Engineer: How does a small helical binder cover a surface that mixes tyrosine rings with positively charged arginines and lysines? That is the problem at this site on a cullin N-terminal domain-containing protein from flowering plants (Mesangiospermae).

The target is: MNDRKTIDLQQGWEFMQKGITKLKNILEGLPEPQFSSEDYMMLYTTIYNMCTQKPPHDYSQQLYDKYKESFEEYIFSTVMPSLREKHDEFMLRELVKRWANHKVMVRWLSRFFHYLDRYFIARRSLPPLSEVGLSCFRDLVYHELYGKVRDAVISLIDQEREGEQIDRALLKNVLDIFVEIGMGHMSFYENDFEAAMLKDTAAYYSRKASSWILEDSCPDYMLKVK

The starting minibinder, 87 residues long, is: SSNENFEAMTLEEAEESEALYVSQLANAKLLLIYVDEEQKELVENPGEDAPVMYKLIEMEKELVRSHIEELKEDIIEVRKEIRKKRQ

This is the structural model for those sequences.
Amino acid sequence: MNDRKTIDLQQGWEFMQKGITKLKNILEGLPEPQFSSEDYMMLYTTIYNMCTQKPPHDYSQQLYDKYKESFEEYIFSTVMPSLREKHDEFMLRELVKRWANHKVMVRWLSRFFHYLDRYFIARRSLPPLSEVGLSCFRDLVYHELYGKVRDAVISLIDQEREGEQIDRALLKNVLDIFVEIGMGHMSFYENDFEAAMLKDTAAYYSRKASSWILEDSCPDYMLKVK
Amino acid sequence: SSNENFEAMTLEEAEESEALYVSQLANAKLLLIYVDEEQKELVENPGEDAPVMYKLIEMEKELVRSHIEELKEDIIEVRKEIRKKRQ
């Protein structure tokens, strides 16, 4: 470091924004060079220097907020529009893709900002950066779409019950999102999916039993319950 | 080192700067302890990107060590100026 010039918040953020934009372009499949170790370290050093300046130029709080806002902006401008335009199985495929990309974004941005996890966050009892990033997807994507996602998953399961072949890998990948969004707690899976799943199972077979009674004899009905 | 002109400061400003540098030095030393702990955890539980993380940890240590040396120099210089101003 040649001299101890204060890095202005706007100037430092414009530099960080270039790195974040490159990451978003990579996630969207656009042509971008890969990040080198030196690229990573330049981004990390910018955050470090901005957080270790004399007051009032310690920008730790502002950079913590901008970290979260980066996910919110991407979700609002790109992720949610792509999900809202899709339905049923196509929406589930998009959701799995967007979740995978979101986890990559959390991993890379948390590395750029990692100084905050060690010093700022621990001393202020704030959520760690990975938790903040994952919570953005939960709060902005999952909470808006969980009903449609649940209904789409149940519809696939009912199709399989009728003898249709379904993409079971897709189903597993969607269910894994429910578990991972809980971040170690099973309540999201249990409350939002498993309970609804059990209720639908009972309703499905109740409807099928009623249909079989109208069409079939009692013995035939008993055989179809299985 | 800092680009501060300690001679142009008032005594109060110089004393505030010294207190800040001492606090930042303590924090930088604590950060090296945290980075050492992170490195040990990485060695015990490496991920897919461990080689990149090993390099980043070493580069981070160098950055923090350089900052520590700058703070030590600034503390020496501001204390010399404080002694002049108190005379």

Analyst: Rings invite nonpolar packing, while charged groups need water or a polar partner. All structures and effects here come from computation, not experiment. Each mutant is compared with the parent, the best design so far.

Engineer: Assume S2Q is introduced in a binder loop, where serine only grazes target R4. Is binding predicted to drop?

Analyst: No, it's predicted to stay level. Glutamine also just brushes R4, apparently adding nothing, and the parent stays.

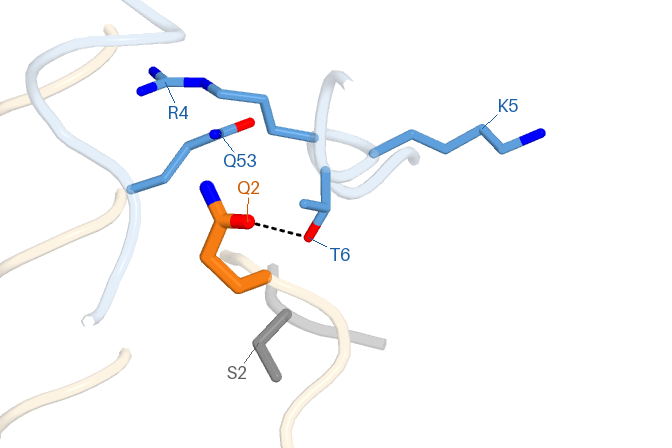
S2Q near target R4, K5, T6 and Q53, with the old side chain gray, the new one orange and target residues blue. Only one of the repeated predictions is pictured each time, with dashes for its possible hydrogen bonds; the text counts only contacts that most of the models share.

Engineer: Binder D74, in helix 2, has no lasting contact with the target. What does D74T do to affinity?

Analyst: Nothing meaningful; predicted affinity holds steady. Threonine doesn't engage the target either. Binder N3 now rests against target D3, without evident benefit.

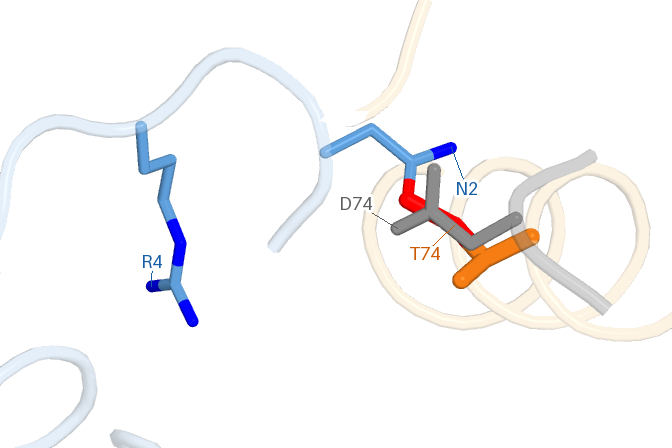
D74T with target N2 and R4.

Engineer: Binder L20, in helix 1, lies against target K54 and P55. Is L20G bad news for binding?

Analyst: Neither good nor bad, by prediction. Glycine gives up that packing, which suggests that leucine contributes little there.

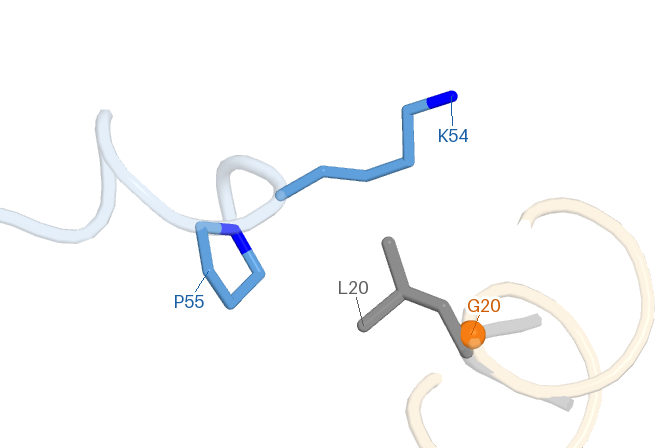
L20G with target K54 and P55.

Engineer: Binder D49, in helix 2, forms a salt bridge with target R111. Is D49T worth synthesizing for tighter binding?

Analyst: No, it's predicted to bind worse. The mutant has no reliably modelled placement, so its contacts can't be read. Losing the negative charge beside an arginine is a plausible cause.

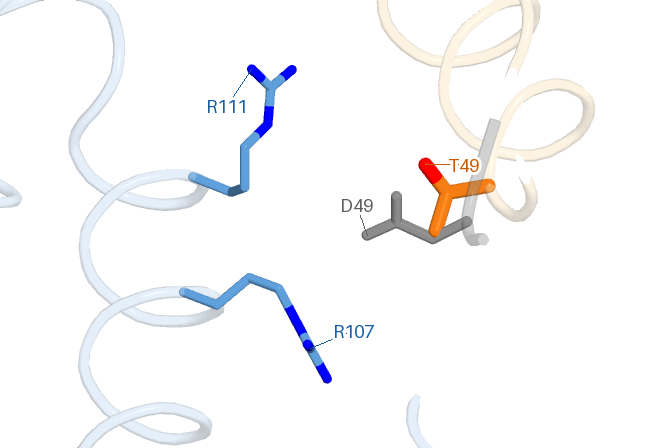
D49T with target R107 and R111.

Engineer: Binder E70, in helix 2, pairs its charge with target R4. What does E70K do to affinity?

Analyst: It's predicted to leave it alone. Lysine only skims target M1 and N2, and binder Y34 comes away from target R118. The R4 salt bridge seems dispensable.

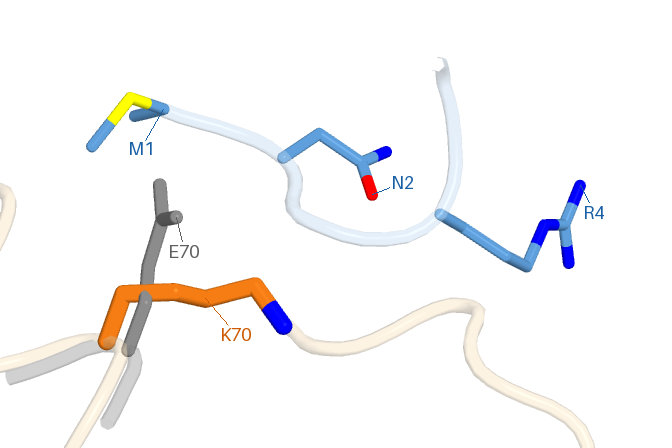
E70K with target M1, N2 and R4.

Engineer: Binder G47 sits in a loop, without a persistent target contact. Does binding survive G47D intact?

Analyst: Yes, and it's predicted to improve, so this mutant becomes the parent. Aspartate finds no stable partner itself, but binder E48 gains a salt bridge with target R107, and binder E4 packs against target K54. The effect may be indirect, through the loop's shape or its extra negative charge.

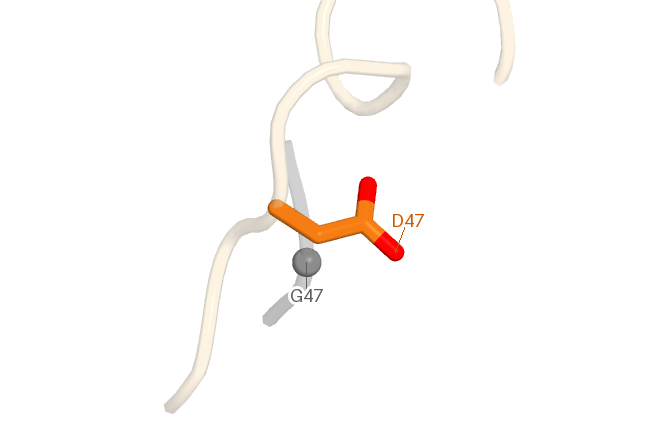
G47D, with no target residue close enough to be drawn.

Engineer: Binder H67, in helix 2, touches target R4, Y48 and T52 and hydrogen-bonds to Y48. With H67Y, is binding predicted to drop?

Analyst: Yes, sharply, and no trustworthy bound arrangement emerges. The longer tyrosine probably can't reproduce histidine's fit and hydrogen bond, so H67 stays.

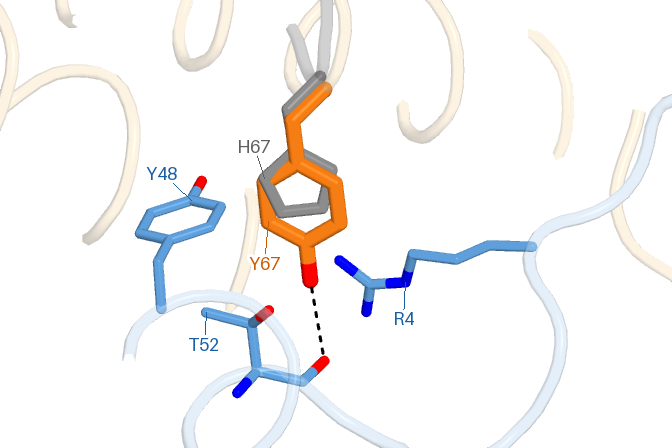
H67Y with target R4, Y48 and T52.

Engineer: The binder's E38, in helix 1, packs against and hydrogen-bonds to target H114, and forms a salt bridge with target R118. What does E38Y do to affinity?

Analyst: Nothing meaningful in the prediction. Tyrosine loses those contacts and merely grazes target R111. Binder M53 gains packing against target W108, while binder H67 leaves target R4. Either the changes offset each other or the glutamate's contacts matter little.

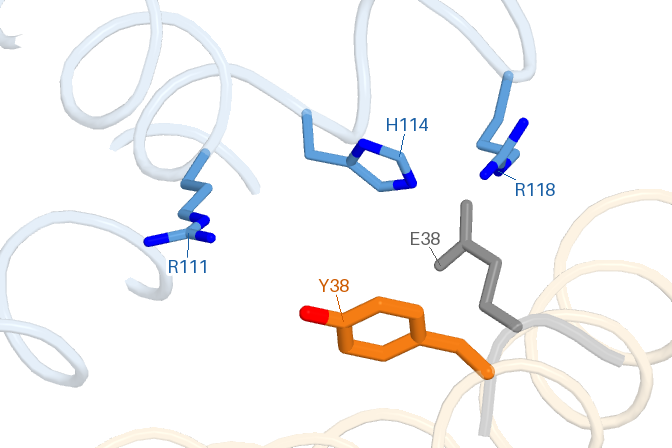
E38Y with target R111, H114 and R118.

Engineer: In this parent, binder D49 forms salt bridges with target R107 and R111 and leans on W108 and R111. Is D49S bad news?

Analyst: Yes, predicted binding is far worse. Serine holds no steady contact, and binder E48 loses its bridge to R107. Binder E38 and E60 pair with R111 but don't rescue it. Since threonine also loses ground, a hydroxyl seems a poor substitute for this carboxylate.

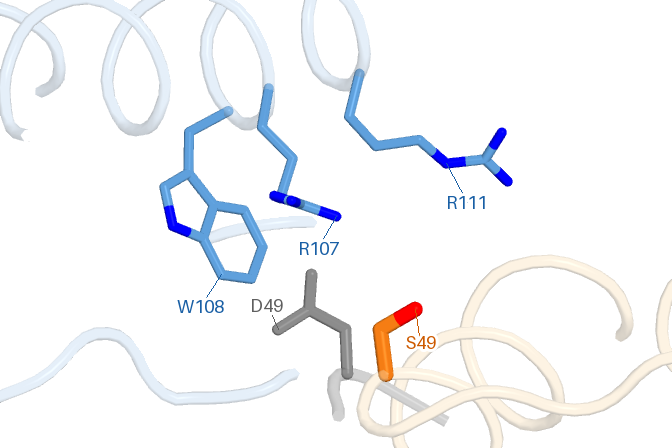
D49S with target R107, W108 and R111.

Engineer: Binder L20 still lies against target K54 and P55. Is L20W worth synthesizing for tighter binding?

Analyst: Yes, likely so: it's predicted to bind better and joins G47D in the parent. Tryptophan spreads across target T52, Q53, K54 and P55, although binder Q24 loses its hydrogen bond to the T52 backbone. Given that glycine matches leucine, the gain probably comes from the broad ring covering surface that leucine can't reach.

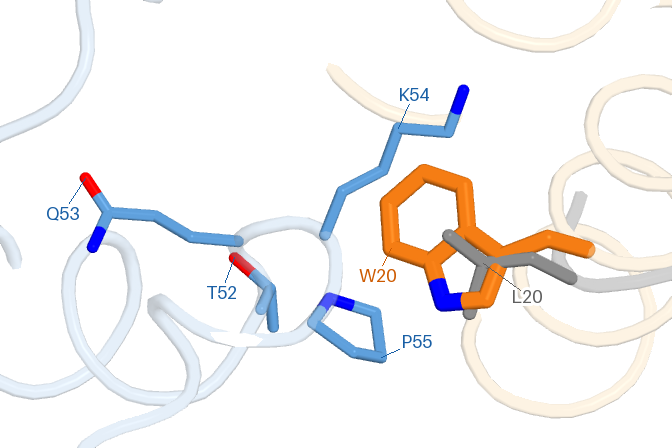
L20W with target T52, Q53, K54 and P55.

Engineer: Binder K55, in helix 2, touches target S37 and forms a salt bridge with the target's E38. What does K55N do to affinity?

Analyst: It leaves computed affinity about where it is. Asparagine hydrogen-bonds to S37, and binder L56 loses contact with target M41. The new bond may make up for the lost bridge, but the parent keeps lysine.

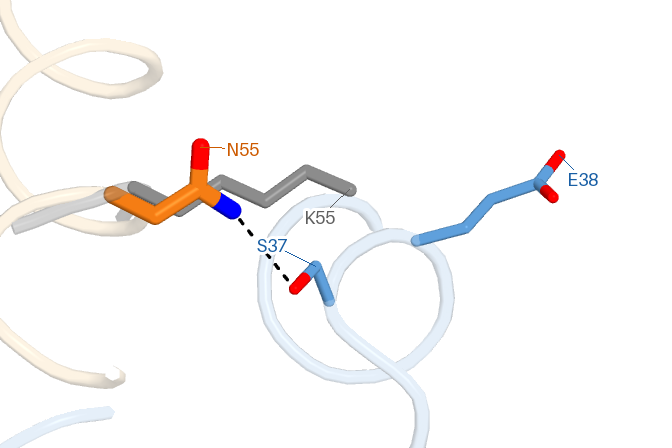
K55N with target S37 and E38.

Engineer: Binder M59, in helix 2, nestles against target S37, E38 and M41. Does binding survive M59W intact?

Analyst: Yes, it's predicted intact, though no better. Tryptophan keeps M41 and hydrogen-bonds to target T45. Binder E70 settles against target R4, while binder K55 loses its bridge to target E38. It looks like an even trade.

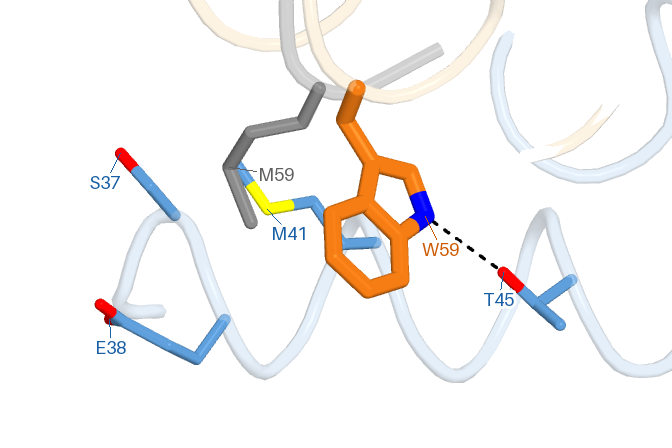
M59W with target S37, E38, M41 and T45.

Engineer: Assume L31D is introduced in binder helix 1, where leucine packs against target Y48, Y115 and R118. Is binding predicted to drop?

Analyst: No, it's predicted to stay level. Aspartate touches target Y115 and Y119, with a backbone hydrogen bond to Y119 and a salt bridge to R118. Those polar contacts may repay the loss of a nonpolar side chain.

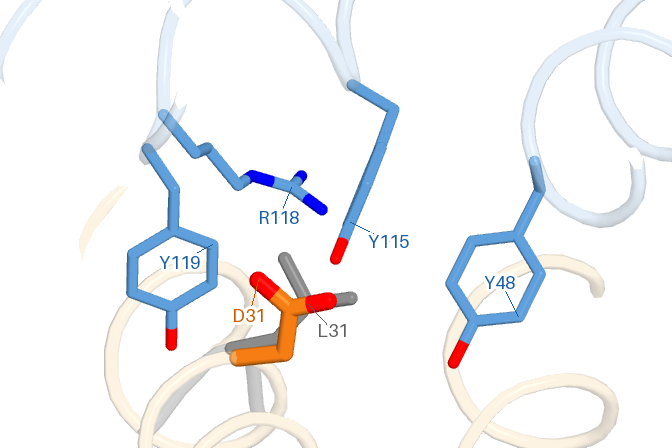
L31D with target Y48, Y115, R118 and Y119.

Engineer: In the present parent, binder E70 only brushes target R4. What does E70K do to affinity in this setting?

Analyst: Predicted affinity again holds steady. Lysine scarcely reaches target N2, and binder L56 slips off target M41. Either charge seems acceptable here.

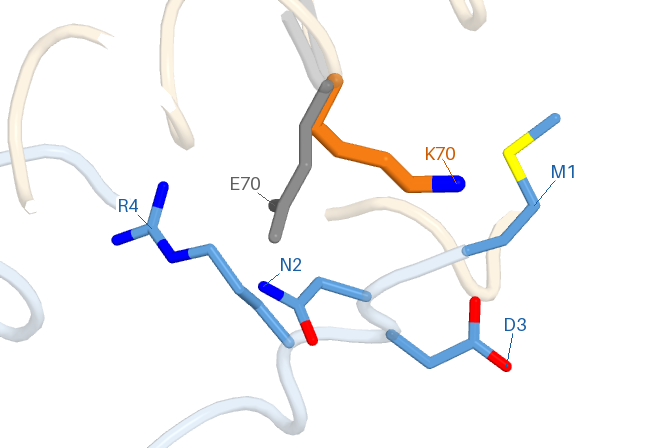
E70K with target M1, N2, D3 and R4.

Engineer: Binder S1, in the loop that begins the chain, lightly touches target D3 and R4. Is S1Y bad news?

Analyst: No, it's predicted to be neutral. Tyrosine makes only glancing contact with target N2, D3 and R4, probably too little to bury its ring.

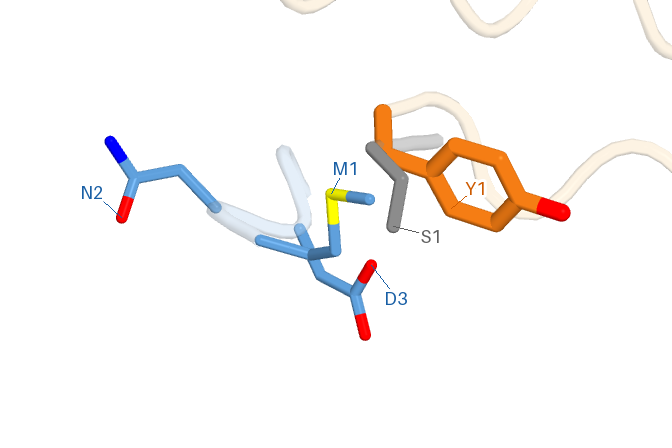
S1Y with target M1, N2 and D3.

Engineer: Binder V35, in helix 1, hardly reaches target R118. Is V35K worth synthesizing for tighter binding?

Analyst: Yes, it's expected to bind better, and it becomes the parent. Lysine hydrogen-bonds to target Y44, despite lying near the like charge of target R111. Binder E38 pairs with R111, giving up its hydrogen bond to target H114 and its bridge to R118. Binder D47 forms a salt bridge with target R107 and binder D49 packs against that arginine, while binder L31 leaves target Y48. The gain may reflect lysine's reach, the rearranged charge pairs, or both.

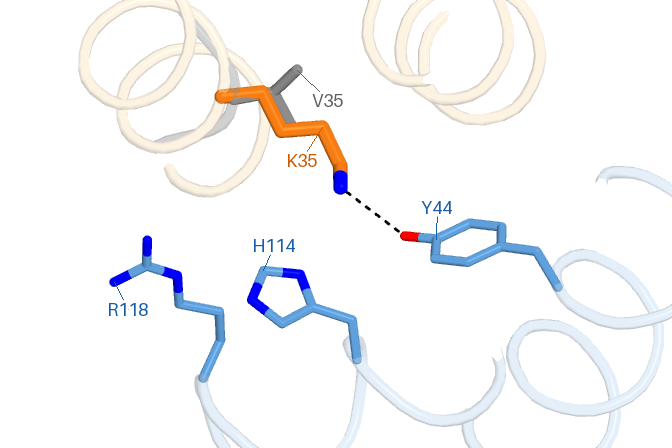
V35K with target Y44, H114 and R118.

Engineer: Binder L31 now rests on target Y115 and Y119, with a backbone hydrogen bond to Y119. Does binding survive L31V intact?

Analyst: Yes, predicted binding is about the same, so the parent stays. Valine keeps only Y115, and binder N27 loses its backbone hydrogen bond to Y119. With aspartate also tolerated, this position appears permissive.

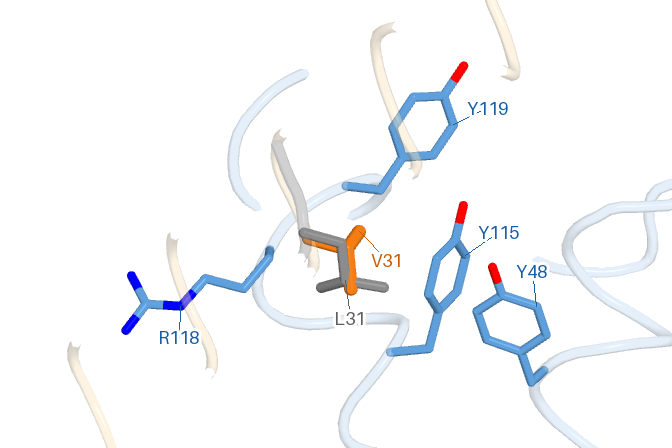
L31V with target Y48, Y115, R118 and Y119.

Engineer: Which design ranks highest overall?

Analyst: The one carrying G47D+L20W+V35K. Its predicted binding is far better than the starting design's, and its interface is modelled with confidence, though whether it really binds is unknown.

Its sequence is: SSNENFEAMTLEEAEESEAWYVSQLANAKLLLIYKDEEQKELVENPDEDAPVMYKLIEMEKELVRSHIEELKEDIIEVRKEIRKKRQ

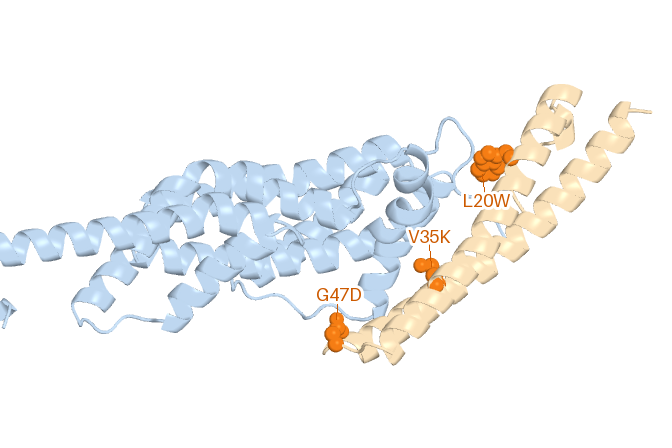
The whole final complex, with the target pale blue, the binder pale orange and the side chains of G47D+L20W+V35K as orange spheres.

Engineer: What does this target want from a binder?

Analyst: The predictions favor acidic side chains facing target R107 and R111, supplied in this design by binder D47, D49, E38 and E60. They also favor a broad aromatic ring at binder position 20, over target T52 through P55, a lysine at 35 that reaches target Y44, and a histidine at 67 against target Y48 and T52.

Along binder helix 2, the nonpolar M53, L56, M59, L63 and V64 cover a target patch that includes Y40, M41, Y44, Y48 and W108. Of those binder positions only 59 is varied, so the case for the others rests on modelled contacts alone.

The predictions argue against serine or threonine at binder position 49 and tyrosine at 67. The edits at 1, 2, 31, 38, 55, 59, 70 and 74 change little, even where a salt bridge disappears, so a modelled contact doesn't by itself show that a residue is needed.